Q: How does the starting design, a 63-residue minibinder, sit on the dual-action ribosomal maturation protein DarP from Shewanella sp.?

Target: MKIVGDSEHFKQPYDSDEEYVSKTEDKRDCEAAQKVGMELVSLSKTQLDKIELDEHLYDSIQQAHKIKPKTEAYRRHMQYIGKLMRHVDVEPIKAALAVVLNKNSNETAKLQIFEKMRERLLSQGDSEIQTLVEHYPQLDRQKLRTLVRQATKELAKGPESKSSKELFKYLRSEIQD

Starting binder: GEEQKKINAIPIDTLNKMNRAAIRMMAEVEEEGPTKENKAIVATLDFILDIIQARLDELYPLQ

A: All structures and binding outcomes here are computed predictions, not assay measurements. On the binder's first helix, Asn16 hydrogen-bonds to target Tyr80, Ile23 rests against target Arg76 and His77, and Met26 and Glu30 meet target Glu72 and Ala73. The second helix runs past target Arg76, Lys83 and His87.

Q: What comes of changing binder glutamate 31 to tyrosine, glutamine 53 to threonine and leucine 62 to arginine?

A: Predicted affinity is about the same, so the start remains the incumbent, the best design so far. Arg62 forms salt bridges with target Asp26 and Asp29, but the shorter Thr53 loses a hydrogen bond to target Arg76, perhaps offsetting them.

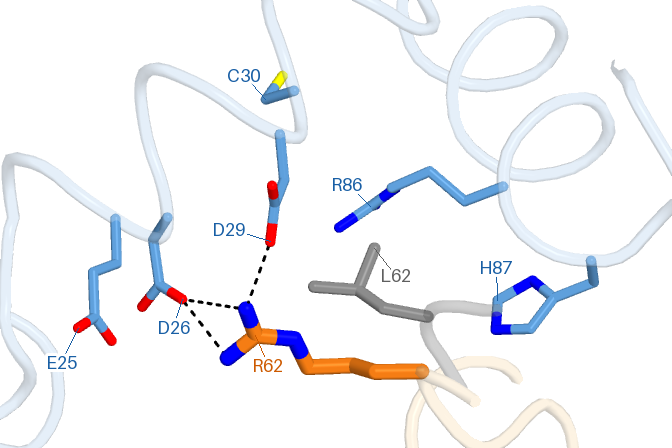
Leucine 62 to arginine near target Asp26 and Asp29, with the old side chain gray, the new orange and target residues blue. Here and below, any dashes link polar atoms that lie close in one sampled model; the text follows the consensus of the predictions, so the two can differ.

Q: And isoleucine 23 to glutamine, methionine 26 to valine and tyrosine 60 to phenylalanine?

A: This design is expected to be a far weaker binder. All three original residues lie against the target, but the new pose is too uncertain to explain the drop.

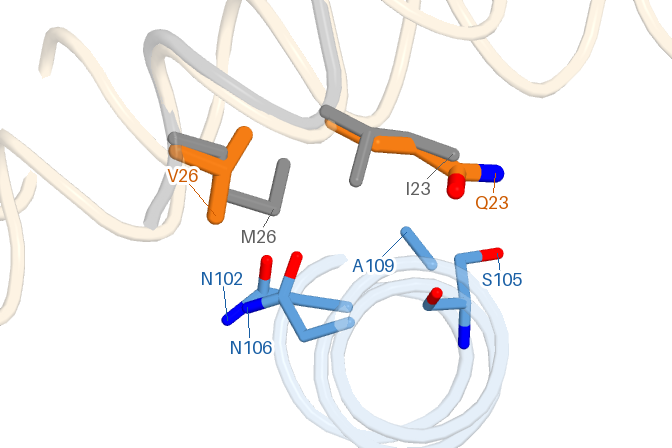
Isoleucine 23 to glutamine and methionine 26 to valine, old binder overlaid on the new pose, with target Asn102, Ser105 and Asn106.

Q: What about arginine 20 to glutamate, glutamine 53 to tryptophan and proline 61 to alanine?

A: Together they are predicted to boost binding, making a new incumbent. Glu20 hydrogen-bonds to target His56, which arginine only grazed. Trp53 trades a hydrogen bond for broad packing across target Arg76, Gln79, Tyr80 and Lys83. Either could help, while Ala61 makes no lasting contact.

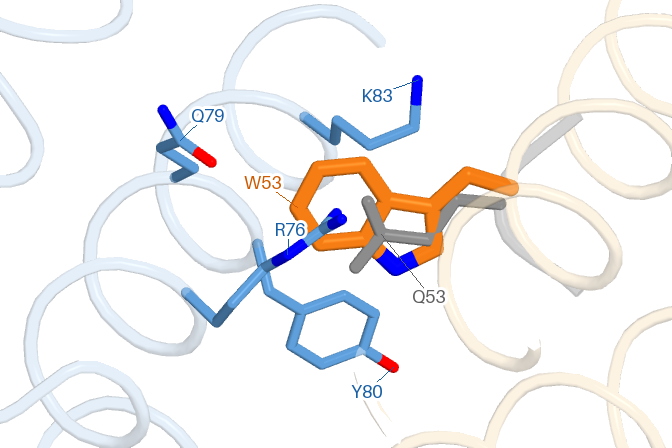
Glutamine 53 to tryptophan, old binder overlaid on the new pose, with target Arg76, Gln79, Tyr80 and Lys83.

Q: Then glutamate 20 to arginine, with aspartate 46 to serine?

A: Predicted affinity is slightly higher, and both replacements carry forward. Arg20 now settles among target His56, Ser60, Gln63 and Tyr80 and pairs with target Asp59. Ser46 exchanges a salt bridge with target Arg76 for a hydrogen bond, and may relieve repulsion from target Glu72.

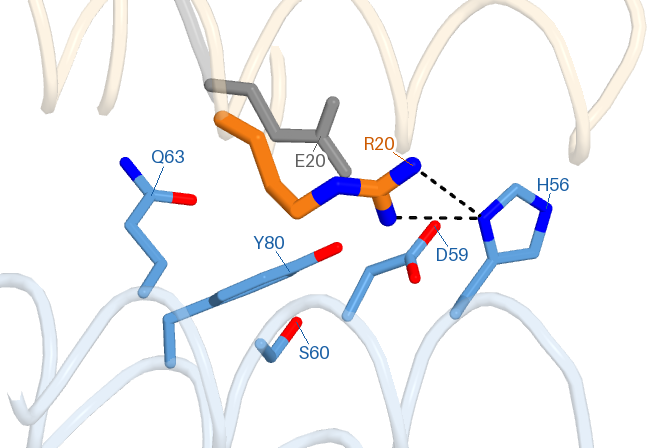
Glutamate 20 to arginine, with target His56, Asp59 and Gln63.

Q: How do arginine 20 to lysine, isoleucine 23 to threonine and tryptophan 53 to glutamine fare?

A: They are predicted to diminish binding. Lys20 keeps only a backbone hydrogen bond with target Gln63, and all three positions stop packing against target Tyr80, which plausibly loosens the interface.

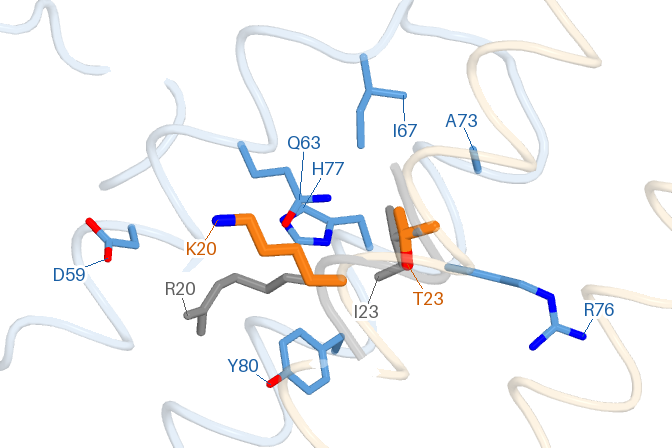
Arginine 20 to lysine and isoleucine 23 to threonine, with target Asp59, His77 and Tyr80.

Q: And alanine 22 to valine, isoleucine 23 to valine and tryptophan 53 to glutamine?

A: Predicted affinity is essentially unchanged, and the incumbent stays. Val23 keeps target His77 but loses Tyr80, Gln53 swaps ring packing for a hydrogen bond to target Lys83, and Val22 has no steady contact. The tryptophan appears dispensable.

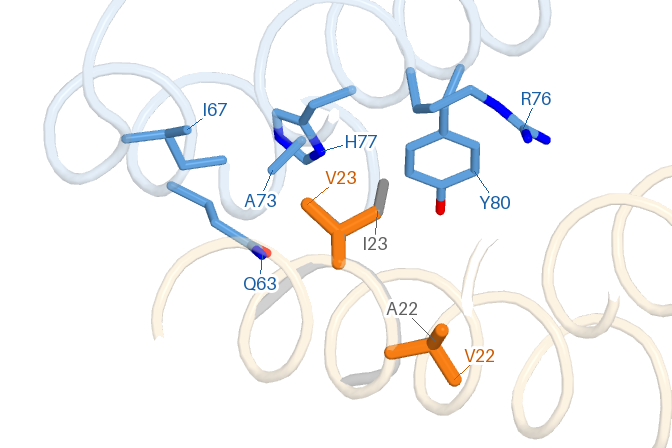
Isoleucine 23 to valine and alanine 22 to valine, with target His77 and Tyr80.

Q: What of asparagine 16 to histidine, arginine 20 to lysine and isoleucine 23 to leucine?

A: A weaker binder is expected. His16 preserves the hydrogen bond to target Tyr80, and Leu23 shifts from that ring to target Arg76. Lys20 still pairs with target Asp59 but loses His56, Ser60 and Tyr80, suggesting that charge alone cannot replace arginine's broad, hydrogen-bonding tip.

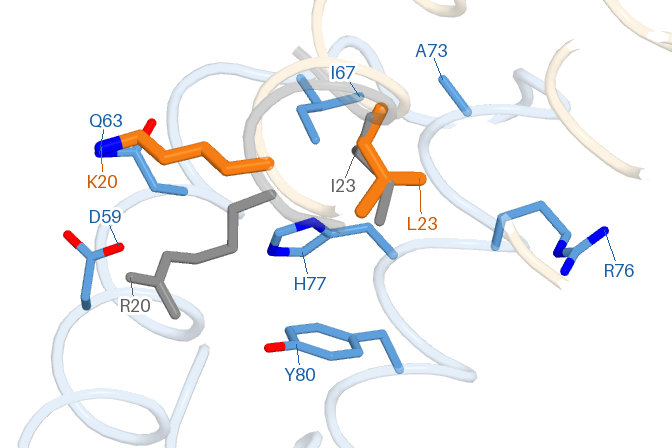
Arginine 20 to lysine and isoleucine 23 to leucine, with target Asp59, Arg76 and Tyr80.

Q: How about leucine 49 to tryptophan and tyrosine 60 to serine?

A: Predicted affinity is lower. Trp49 keeps target Arg76 and adds Gln79, but the small Ser60 scarcely reaches target His87, where tyrosine rested. Binder Asn16 also loses its hydrogen bond to target Tyr80, so the losses may outweigh the added packing.

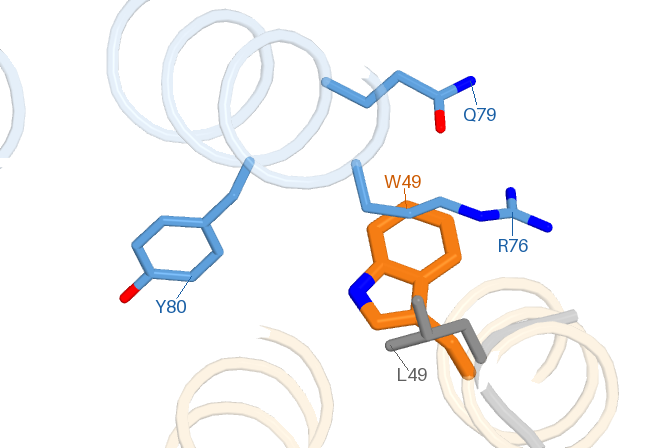
Leucine 49 to tryptophan, old binder overlaid on the new pose, with target Arg76 and Gln79.

Q: And aspartate 13 to threonine, glutamate 30 to threonine and tyrosine 60 to asparagine?

A: These replacements are predicted to diminish binding. Thr13 loses the hydrogen bond to target His56, and Thr30 seems too short to bond with the backbone of target Glu72 and Ala73. Asn60 hydrogen-bonds to target His87, but binder Arg20 loses its salt bridge.

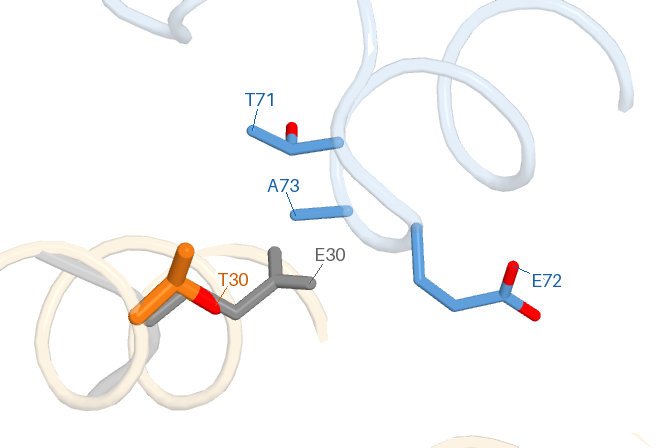
Glutamate 30 to threonine, with target Thr71, Glu72 and Ala73.

Q: What follows from proline 11 to lysine, threonine 14 to isoleucine and tryptophan 53 to glutamine?

A: This design is expected to be a stronger binder and becomes the incumbent. Gln53 again trades packing for a hydrogen bond to target Lys83, while binder Asn16 and Arg20 gain hydrogen bonds to target Tyr80. Positions 11 and 14 make no steady contact before or after. Their new residues may favor the first helix, though no replacement is isolated.

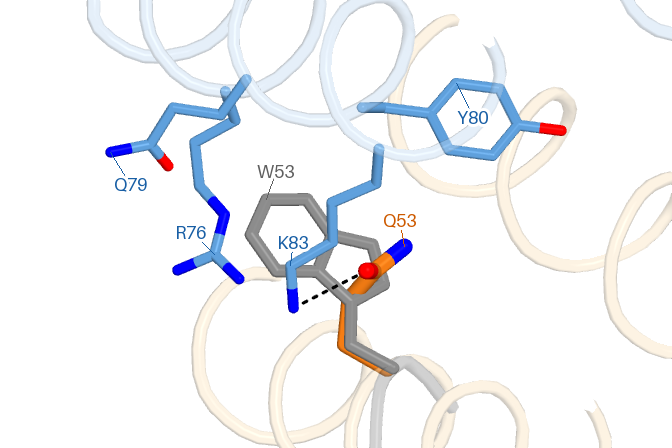
Tryptophan 53 to glutamine, with target Tyr80 and Lys83.

Q: What about asparagine 16 to glutamine and arginine 24 to serine?

A: Predicted affinity is far lower. Gln16 still touches target His56 but loses its hydrogen bonding to target Tyr80, possibly because the extra length misplaces the amide. Ser24 bonds to target Gln63, which arginine only brushed, apparently without compensating.

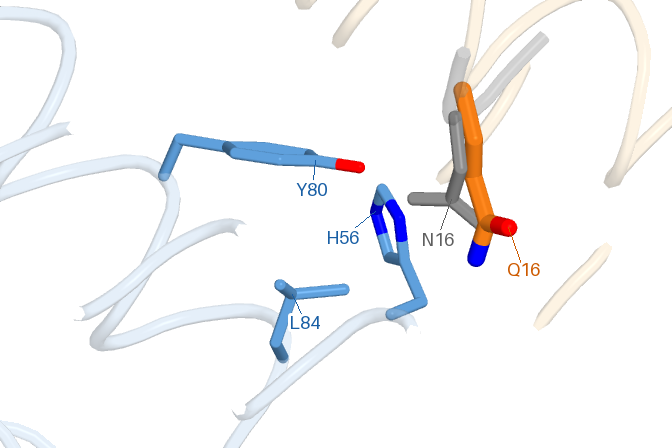
Asparagine 16 to glutamine, with target His56 and Tyr80.

Q: And arginine 20 to histidine with tyrosine 60 to aspartate?

A: The pair is predicted to diminish binding. His20, shorter and mostly neutral, holds only target Gln63, giving up His56, Asp59, Ser60 and Tyr80. Asp60 keeps contact with target His87 and adds a hydrogen bond, so the visible loss is mainly at position 20.

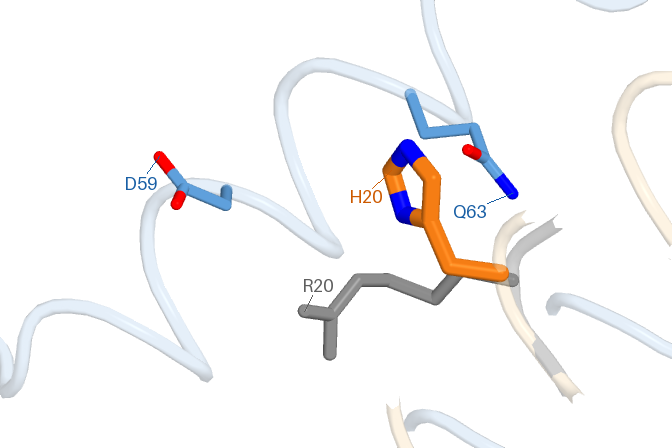
Arginine 20 to histidine, old binder overlaid on the new pose, with target Asp59 and Gln63.

Q: How do methionine 26 to isoleucine and alanine 27 to tryptophan do?

A: A much weaker binder is expected. Local contacts do not explain it: Ile26 keeps target Glu72 and Ala73, and Trp27 adds target Lys66 to Ile67. Farther away, binder Asp13 and Asn16 lose contacts with target His56, so the bulk may shift the helix.

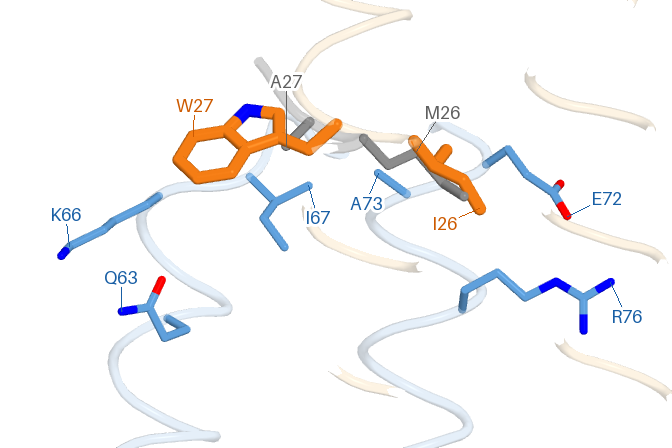
Methionine 26 to isoleucine and alanine 27 to tryptophan, with target Lys66, Ile67 and Glu72.

Q: What of asparagine 16 to histidine, isoleucine 23 to valine and isoleucine 51 to methionine?

A: Predicted affinity is lower. His16 adds packing but loses the backbone hydrogen bond with target Tyr80. Val23 keeps target His77 while losing Ala73 and Tyr80, and Met51 has no steady contact. Valine is tolerated in an earlier design, so the cause is uncertain.

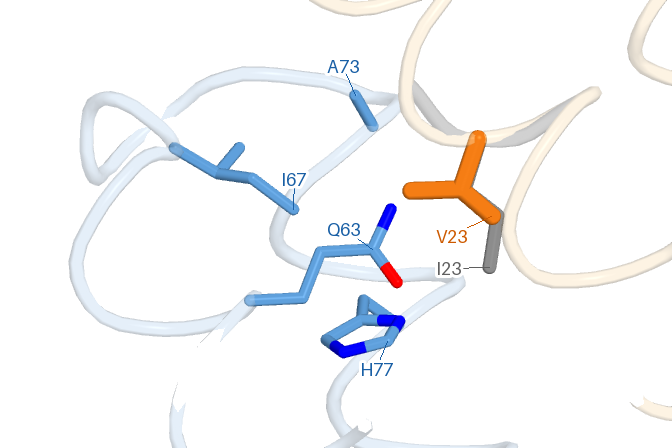
Isoleucine 23 to valine, old binder overlaid on the new pose, with target Ala73 and His77.

Q: And arginine 20 to aspartate with alanine 27 to tyrosine?

A: They are predicted to diminish binding. Tyr27 keeps target Ile67 and bonds to Gln63, but Asp20 hardly meets the target. Losing arginine's network may matter more than the acidic charge, since glutamate occupies this position in an earlier incumbent.

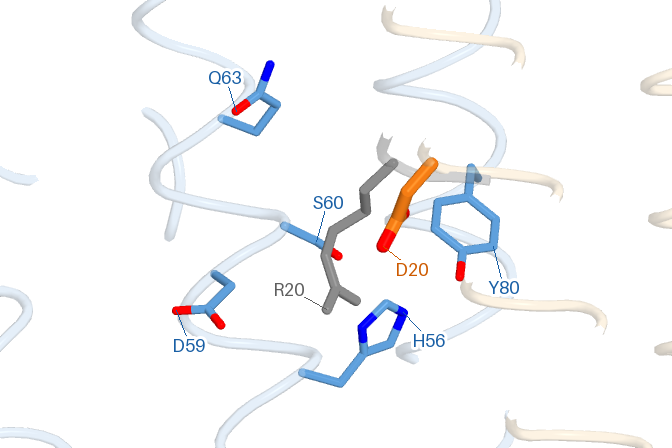
Arginine 20 to aspartate, with target His56, Asp59 and Tyr80.

Q: What about glutamate 31 to aspartate and tyrosine 60 to serine?

A: Predicted affinity is far lower. Asp31 turns a glancing contact with target Lys68 into a salt bridge, and Ser60 still meets target His87, so local contacts explain little. Lost hydrogen bonds from binder Asp13 to target His56 and from the binder's Asn16 backbone to target Tyr80 may contribute.

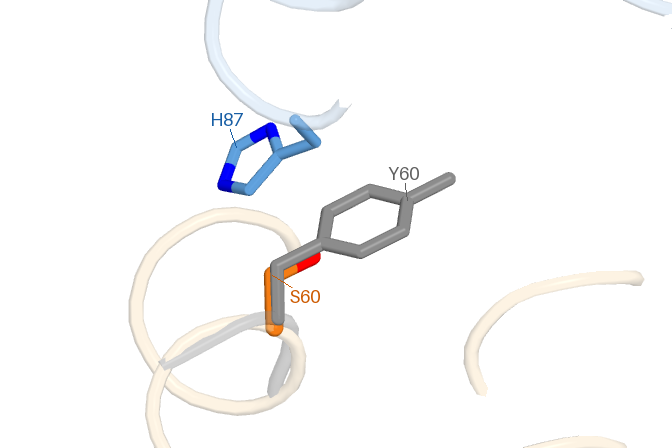
Tyrosine 60 to serine, old binder overlaid on the new pose, with target His87.

Q: Which design is best overall?

A: The incumbent carrying proline 11 to lysine, threonine 14 to isoleucine, aspartate 46 to serine and proline 61 to alanine. Its predicted affinity is far higher than the start's, and its interface is modelled with confidence.

Final binder: GEEQKKINAIKIDILNKMNRAAIRMMAEVEEEGPTKENKAIVATLSFILDIIQARLDELYALQ

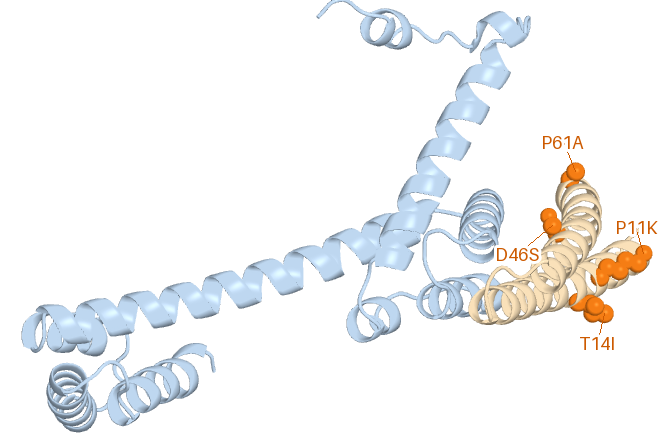
The final complex, target pale blue and binder pale orange, with side chains that differ from the start as orange spheres.

Q: What does this target want from a binder?

A: The predictions favor a first helix with a short amide at Asn16 for target Tyr80, and Arg20 spanning target His56, Asp59 and Tyr80. They favor hydrophobic Ile23 and Met26 around target Ala73, a small Ala27 beside target Ile67, and Glu30 reaching the target backbone. On the second helix, they favor neutral Ser46 and acidic Asp50 at target Arg76, Gln53 and Asp57 at target Lys83, and Tyr60 against target His87.

Because replacements come in groups, individual effects remain inferences. Still, the predictions argue against larger residues at binder position 16, polar ones at 23, aromatic bulk at 27, and replacing Tyr60 or a well-seated Arg20.